The target is aldoketomutase.

Target sequence: MLQFLHTRIRVSDLERTIAFYEKLGFELTKRMISPQGNQLAYVGIPGSKHLLELCWSADYDVQVPEDLMHTAIGVDDIMAACADLEAQGIEIWPENWKSALPAVPEGKSKIAFVTDPDGYEVELIENH

Starting antibody Fv, numbered sequentially along each chain: VH: QITLKESGPTLVKPTQTLTLTCTVSGFSLRDANVHWIRQPPGKALEWLGVIKFNGKKNYNAAFMSRLTITKDNSKNQVVLTMNNMDPVDTATYYCARSRVQRPMLNYWGQGTLVTVSS VL: DIQMTQSPSSLSASVGDRVTITCKASQDIGMKVAWYQQKPGKAPKLLIYDTYFSFTGVPDRFSGSGYGTDFTFTISSLQPEDIATYFCQQLKSYPSTFGQGTKLEIK

All structures and changes in binding described here are computed predictions, not measurements.

## Trial 1

With heavy-chain D to R at position 31 and N to D at position 106, the antibody is predicted to bind far less readily than its parent, the starting sequence. In the parent, heavy-chain D31 has no consistent partner and heavy-chain N106 hydrogen-bonds to target E95. The variant cannot be placed reliably on the target, and this trial alone cannot assign the loss to either mutation. The pair is discarded.

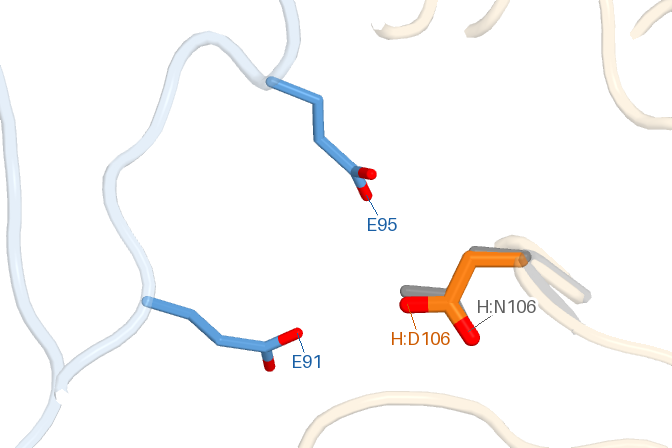
Heavy-chain N to D at position 106 is overlaid on the parent pose, with the old side chain gray, the new one orange, and target E91 and E95 blue. Only one of the repeated predictions is pictured each time, with dashes for its possible hydrogen bonds; the description keeps to bonds found in a majority of the models.

## Trial 2

As long as heavy-chain K to I at position 56 is included, the antibody is expected to underperform the parent sequence. This CDR-H2 lysine forms a salt bridge with target D61, whereas isoleucine only grazes target Q63. Losing the charge pair probably accounts for the decline, and lysine stays.

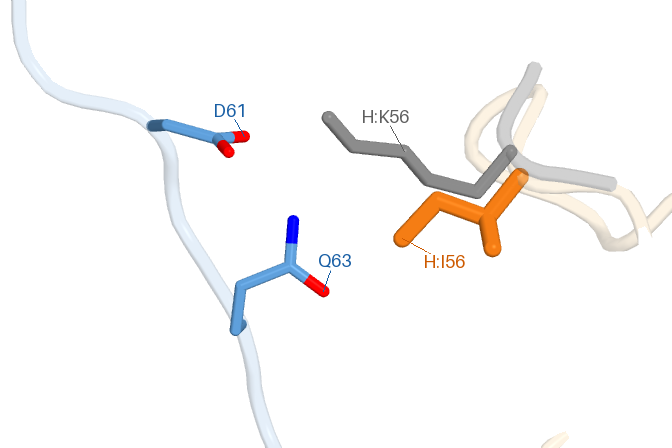
Heavy-chain K to I at position 56 is shown with target D61 and Q63.

## Trial 3

Heavy-chain Q to R at position 101 is evaluated for its effect on binding, and the prediction is strongly unfavorable. The CDR-H3 glutamine hydrogen-bonds to the backbone of target V64, E66 and G119 and rests against G119. Arginine yields no dependable complex, perhaps because its longer side chain, which only donates hydrogen bonds, cannot reproduce the fit of the amide. Glutamine is retained.

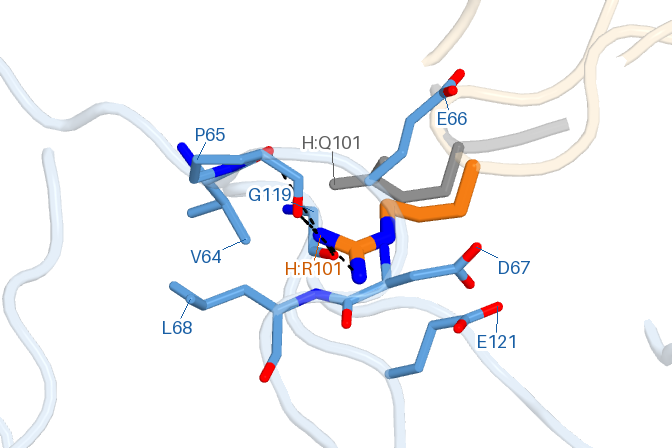
Heavy-chain Q to R at position 101 is shown with target V64, E66, G119 and their neighbors.

## Trial 4

Per the model, heavy-chain N to D at position 106 probably enhances recognition of the target. This CDR-H3 residue gives up its hydrogen bond to target E95 and finds no regular partner. Elsewhere, heavy-chain K56 settles against target Q63 and heavy-chain Q101 against target E121. Light-chain Y49 loses its contacts with target E95, while light-chain T56 now bonds to E95 through its own backbone instead of the target's.

These shifts do not clearly explain the gain, but the variant becomes the parent sequence. The result also implicates heavy-chain R31 in the loss seen in trial 1.

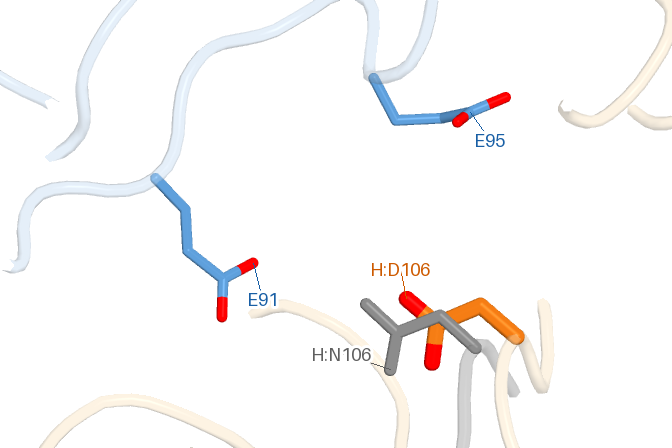
Heavy-chain N to D at position 106 is shown with target E91 and E95.

## Trial 5

Carrying heavy-chain R to S at position 102, the antibody is predicted to bind much less readily. The CDR-H3 arginine lies against target W93 and forms a salt bridge with target E121. Serine is short and neutral, so it probably supplies neither interaction, although the variant's placement is too uncertain to assign contacts. The parent sequence stands.

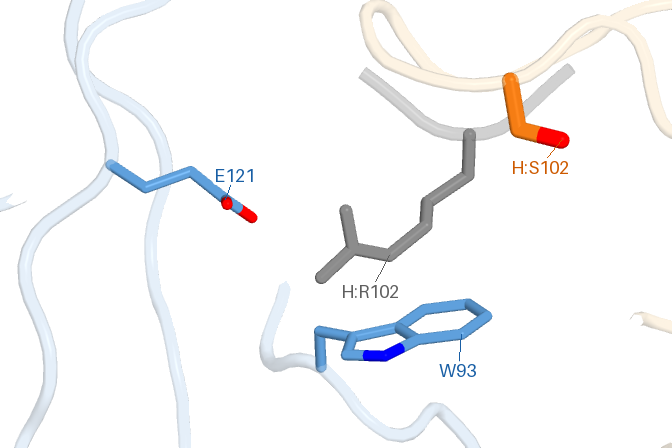
Heavy-chain R to S at position 102 is overlaid on the parent pose beside target W93 and E121.

## Trial 6

With heavy-chain R to F at position 102 and light-chain T to V at position 56 included, the antibody is expected to fall far behind the parent sequence. No trustworthy binding geometry emerges. Phenylalanine might lie against target W93 but cannot pair with the charge of target E121. Valine lacks the hydroxyl of the CDR-L2 threonine, which contacts and hydrogen-bonds to target E95. Either mutation could contribute, and neither is kept.

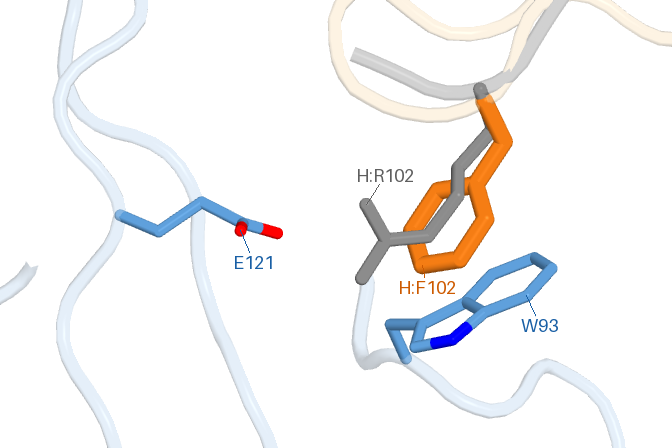
Heavy-chain R to F at position 102 is overlaid on the parent pose beside target W93 and E121.

## Trial 7

Heavy-chain K to L at position 56 is assessed, and the computed effect on binding is strongly unfavorable. The salt bridge to target D61 disappears, packing against target Q63 dwindles to a marginal contact, and heavy-chain Q101 no longer rests against target G119. Together with trial 2, this suggests that aliphatic bulk cannot replace the positive charge. Lysine stays.

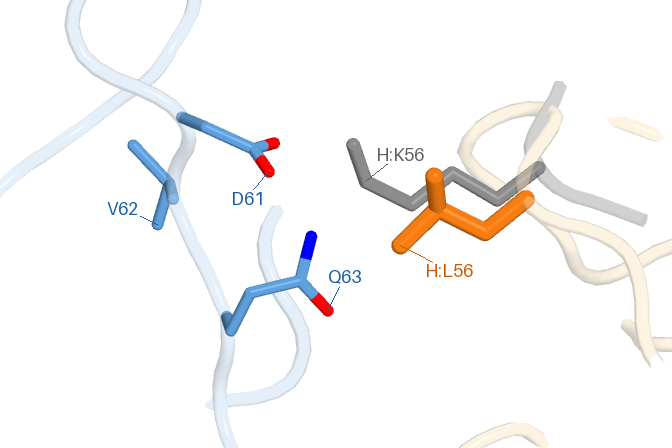
Heavy-chain K to L at position 56 is shown with target D61, V62 and Q63.

## Trial 8

According to the model, heavy-chain N to Y at position 54 with light-chain F to L at position 55 probably impairs recognition severely. In the parent sequence, the CDR-H2 asparagine just brushes target V62 and the CDR-L2 phenylalanine lies against target E95. The variant has no well-defined position on the target. Crowding by tyrosine and loss of the flat phenylalanine surface are both possible causes, and the pair is dropped.

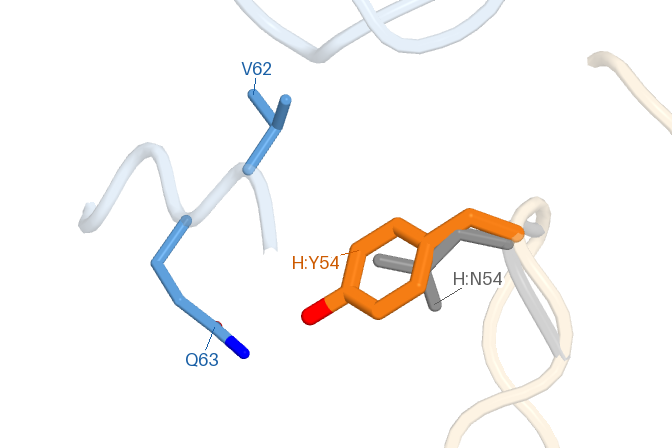
Heavy-chain N to Y at position 54 is overlaid on the parent pose beside target V62 and Q63.

## Trial 9

Given heavy-chain R to Y at position 99 and R to F at position 102, the antibody is predicted to bind far less readily. Heavy-chain R99, in CDR-H3, ordinarily lies against target E91 and W93, forms a salt bridge with E91 and hydrogen-bonds to the backbone of target I92. Heavy-chain R102 pairs with target E121. The aromatic variant cannot be positioned with confidence, plausibly because it removes two positive charges facing an acidic surface. Both arginines remain.

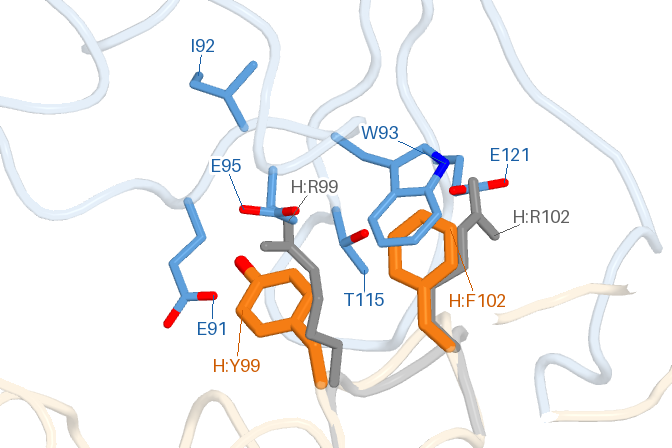
Heavy-chain R to Y at position 99 and R to F at position 102 are overlaid on the parent pose near target E91, I92, W93 and E121.

## Trial 10

As long as heavy-chain K to G at position 56 and R to P at position 99 are present, the antibody is expected to trail the parent sequence by a wide margin. The replaced side chains form salt bridges with target D61 and E91, respectively. Neither glycine nor proline can do so, and both may alter loop shape. The modelled complex is unreliable and the two effects cannot be separated, and the pair is discarded.

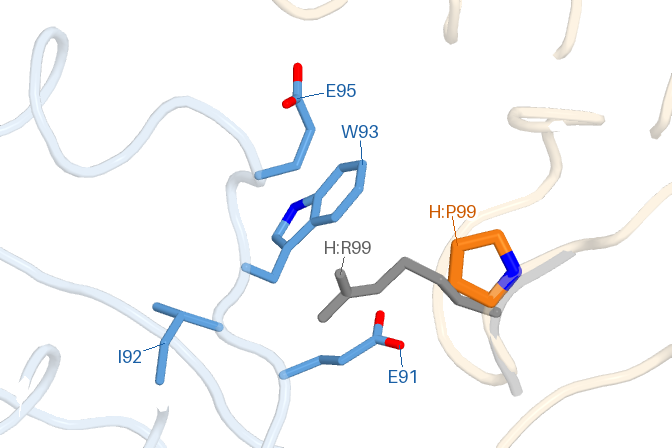
Heavy-chain R to P at position 99 is overlaid on the parent pose beside target E91, I92, W93 and E95.

## Trial 11

Heavy-chain Q to G at position 101 is evaluated, and the binding prediction is strongly unfavorable. Glycine removes the side chain that reaches the target backbone and fits against target G119 and E121, and no convincing complex results. Since the larger arginine also fares poorly, the site appears to depend on glutamine's particular length and hydrogen-bonding pattern. The parent sequence is unchanged.

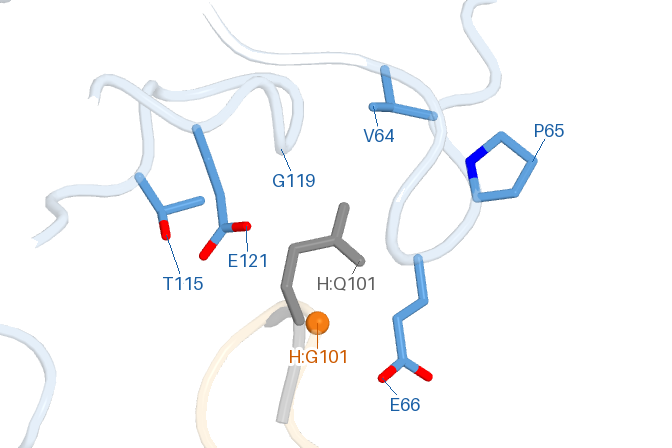
Heavy-chain Q to G at position 101 is overlaid on the parent pose near target V64, E66, G119 and E121.

## Trial 12

Per the model, heavy-chain R to I at position 102 probably weakens recognition greatly. The variant's contacts cannot be established, but isoleucine has neither arginine's reach along target W93 nor its charge for target E121. Serine and isoleucine each incur a large loss, suggesting that polarity or hydrophobicity alone is insufficient here. Arginine is retained.

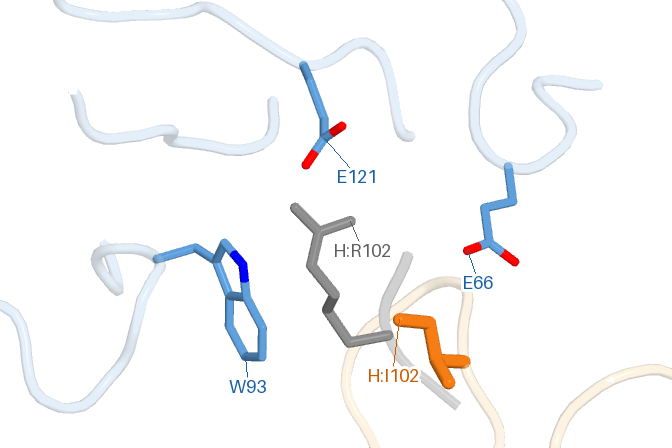
Heavy-chain R to I at position 102 is overlaid on the parent pose beside target E66, W93 and E121.

## Trial 13

With heavy-chain R to T at position 30 and Q to R at position 101, the antibody is predicted to bind much less readily. Threonine removes a CDR-H1 positive charge near the similarly charged target R16, while arginine replaces the glutamine that bonds to the target backbone. No reliable arrangement is found. Trial 3 suggests that the mutation at position 101 could suffice for the loss, so the effect of threonine is unknown. Neither is kept.

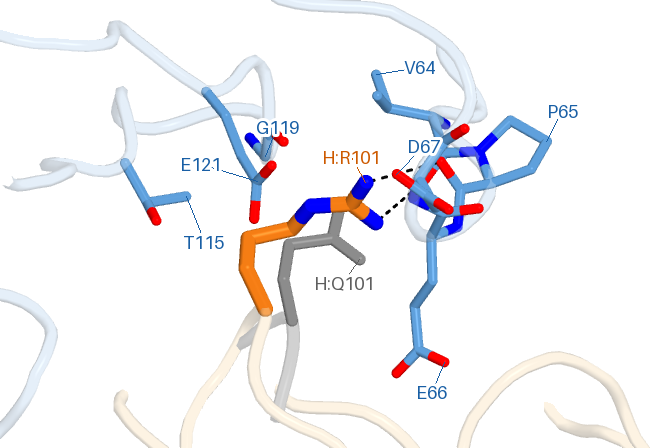
Heavy-chain Q to R at position 101 is shown near target V64, E66, G119 and E121.

## Trial 14

When heavy-chain V to I at position 100 and M to Y at position 104 are included, the antibody is expected to outbind the parent sequence. Both lie in CDR-H3. Isoleucine preserves valine's contact with target T115 using a slightly larger side chain. Methionine lies against target W93, whereas tyrosine contacts and hydrogen-bonds to target E95.

Heavy-chain R99 trades packing against target W93 for a salt bridge with E95, and heavy-chain D106 now sits near the acidic target E91 and E95. Heavy-chain Q101 loses contact with target E121, and light-chain T56 loses its backbone bond to E95. The new polar contacts may explain the gain, but neither mutation is isolated. Both enter the parent sequence.

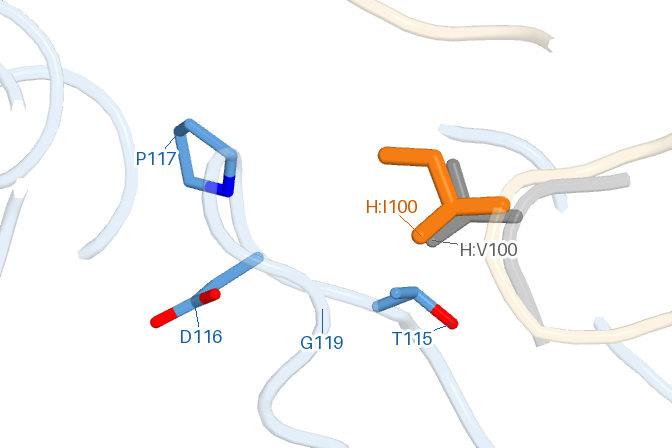
Heavy-chain V to I at position 100 is shown with target T115, D116, P117 and G119.

## Trial 15

Heavy-chain R to Y at position 30 and D to T at position 31 are assessed together, and the predicted effect on binding is unfavorable. In the current parent, heavy-chain R30 leans against target R16 despite their shared charge, and heavy-chain D31 forms a salt bridge with R16. Neither replacement keeps a lasting contact. Among other shifts, heavy-chain R99 and light-chain Y49 lose bonds to the target backbone, while light-chain T56 gains packing against target E95 and N96. Releasing target R16 is a plausible cause of the decline, and the pair is dropped.

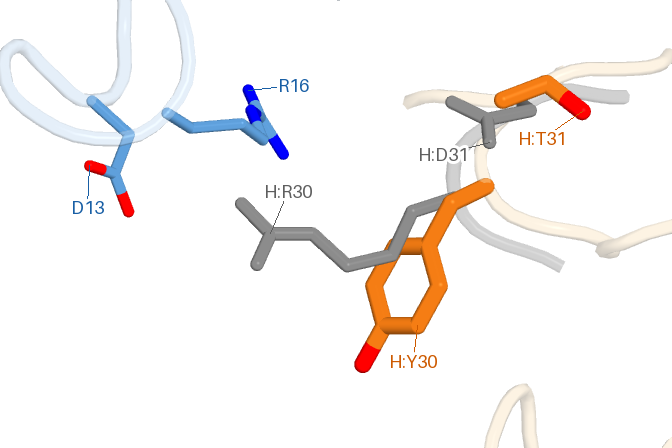
Heavy-chain R to Y at position 30 and D to T at position 31 are shown with target D13 and R16.

## Trial 16

In the model, heavy-chain S to Y at position 28 with P to R at position 103 probably enhances recognition. Position 28, in CDR-H1, has no persistent target contact with either side chain. In CDR-H3, arginine replaces an unengaged proline and forms a salt bridge with target E66. Meanwhile, heavy-chain R99 loses its salt bridge to target E91 and heavy-chain Q101 its bond to the E66 backbone. The new charge pair suits this acidic surface, although the contribution of each mutation is unresolved. Both are carried forward.

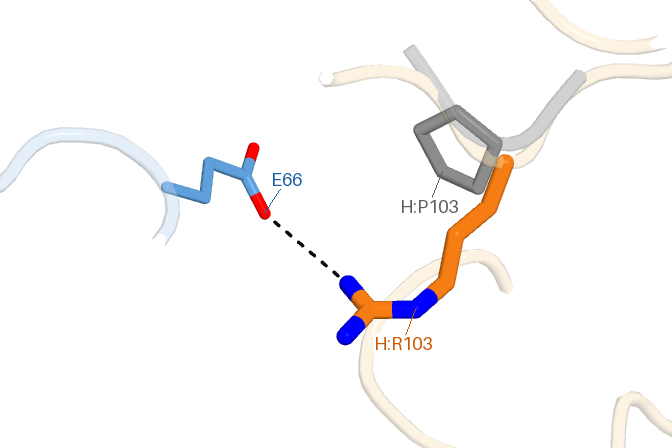
Heavy-chain P to R at position 103 is shown with target E66.

## Trial 17

Carrying heavy-chain D to N at position 106, the antibody is predicted to bind more readily. The parent's aspartate lies near the negative charges of target E91 and E95, whereas neutral asparagine hydrogen-bonds to E95. Heavy-chain R99 regains contact with target W93, and the backbone of light-chain S54 bonds to target N96.

The mutation is kept, reversing trial 4. The preference apparently depends on context, since aspartate's proximity to these glutamates emerges only with the CDR-H3 mutations of trial 14, after which removing its charge may relieve repulsion.

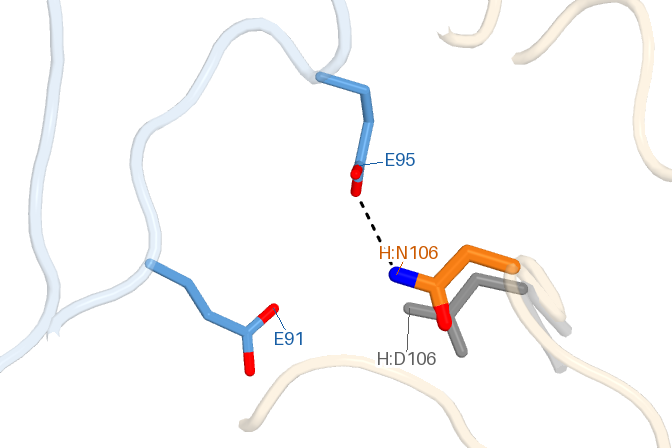
Heavy-chain D to N at position 106 is shown with target E91 and E95.

## Final design

The best design overall is the product of trial 17: VH: QITLKESGPTLVKPTQTLTLTCTVSGFYLRDANVHWIRQPPGKALEWLGVIKFNGKKNYNAAFMSRLTITKDNSKNQVVLTMNNMDPVDTATYYCARSRIQRRYLNYWGQGTLVTVSS VL: DIQMTQSPSSLSASVGDRVTITCKASQDIGMKVAWYQQKPGKAPKLLIYDTYFSFTGVPDRFSGSGYGTDFTFTISSLQPEDIATYFCQQLKSYPSTFGQGTKLEIK

It differs from the start by heavy-chain S to Y at position 28, V to I at position 100, P to R at position 103 and M to Y at position 104. It is predicted to bind far better than the starting antibody, and its interface is modelled with confidence.

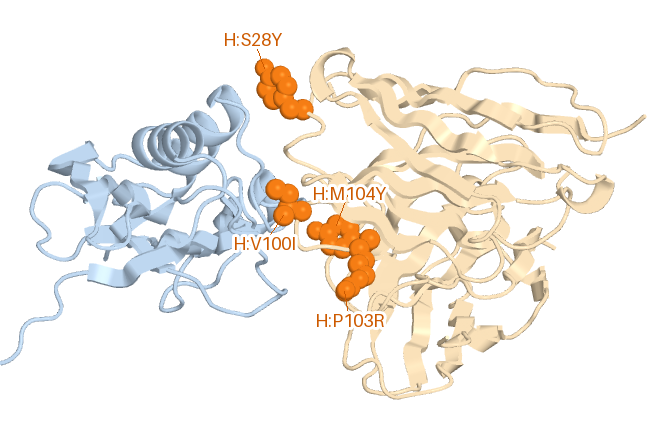
The whole final complex is shown with the target pale blue, the antibody pale orange and the side chains that differ from the start as orange spheres.

## What the predictions favor

The predictions favor long, positively charged side chains facing a largely acidic site. Heavy-chain K56, R97, R99, R102 and R103 pair with target D61, E91, E95, E121 and E66, respectively, and light-chain K32 also meets E66. Target R16 is the basic exception and is matched by heavy-chain D31, while neighboring R30 reaches target D13.

Within heavy-chain CDR-H3, the preferred combination also has glutamine at 101 for the target backbone, a branched aliphatic residue at 100 against target T115, tyrosine at 104 bonding to target W93 and E95, and, in that setting, neutral asparagine at 106. Light-chain Y49, F53 and F55 supply aromatic surfaces around W93 and E95, light-chain T56 adds a hydrogen bond, and heavy-chain F53 rests against target D118.

The predictions disfavor uncharged replacements at heavy-chain positions 56 and 102, arginine or glycine at 101, and probably a positive charge at 31. Replacing heavy-chain R30, N54 or R99, or light-chain F55 or T56, also warrants caution, though that evidence comes only from paired mutations.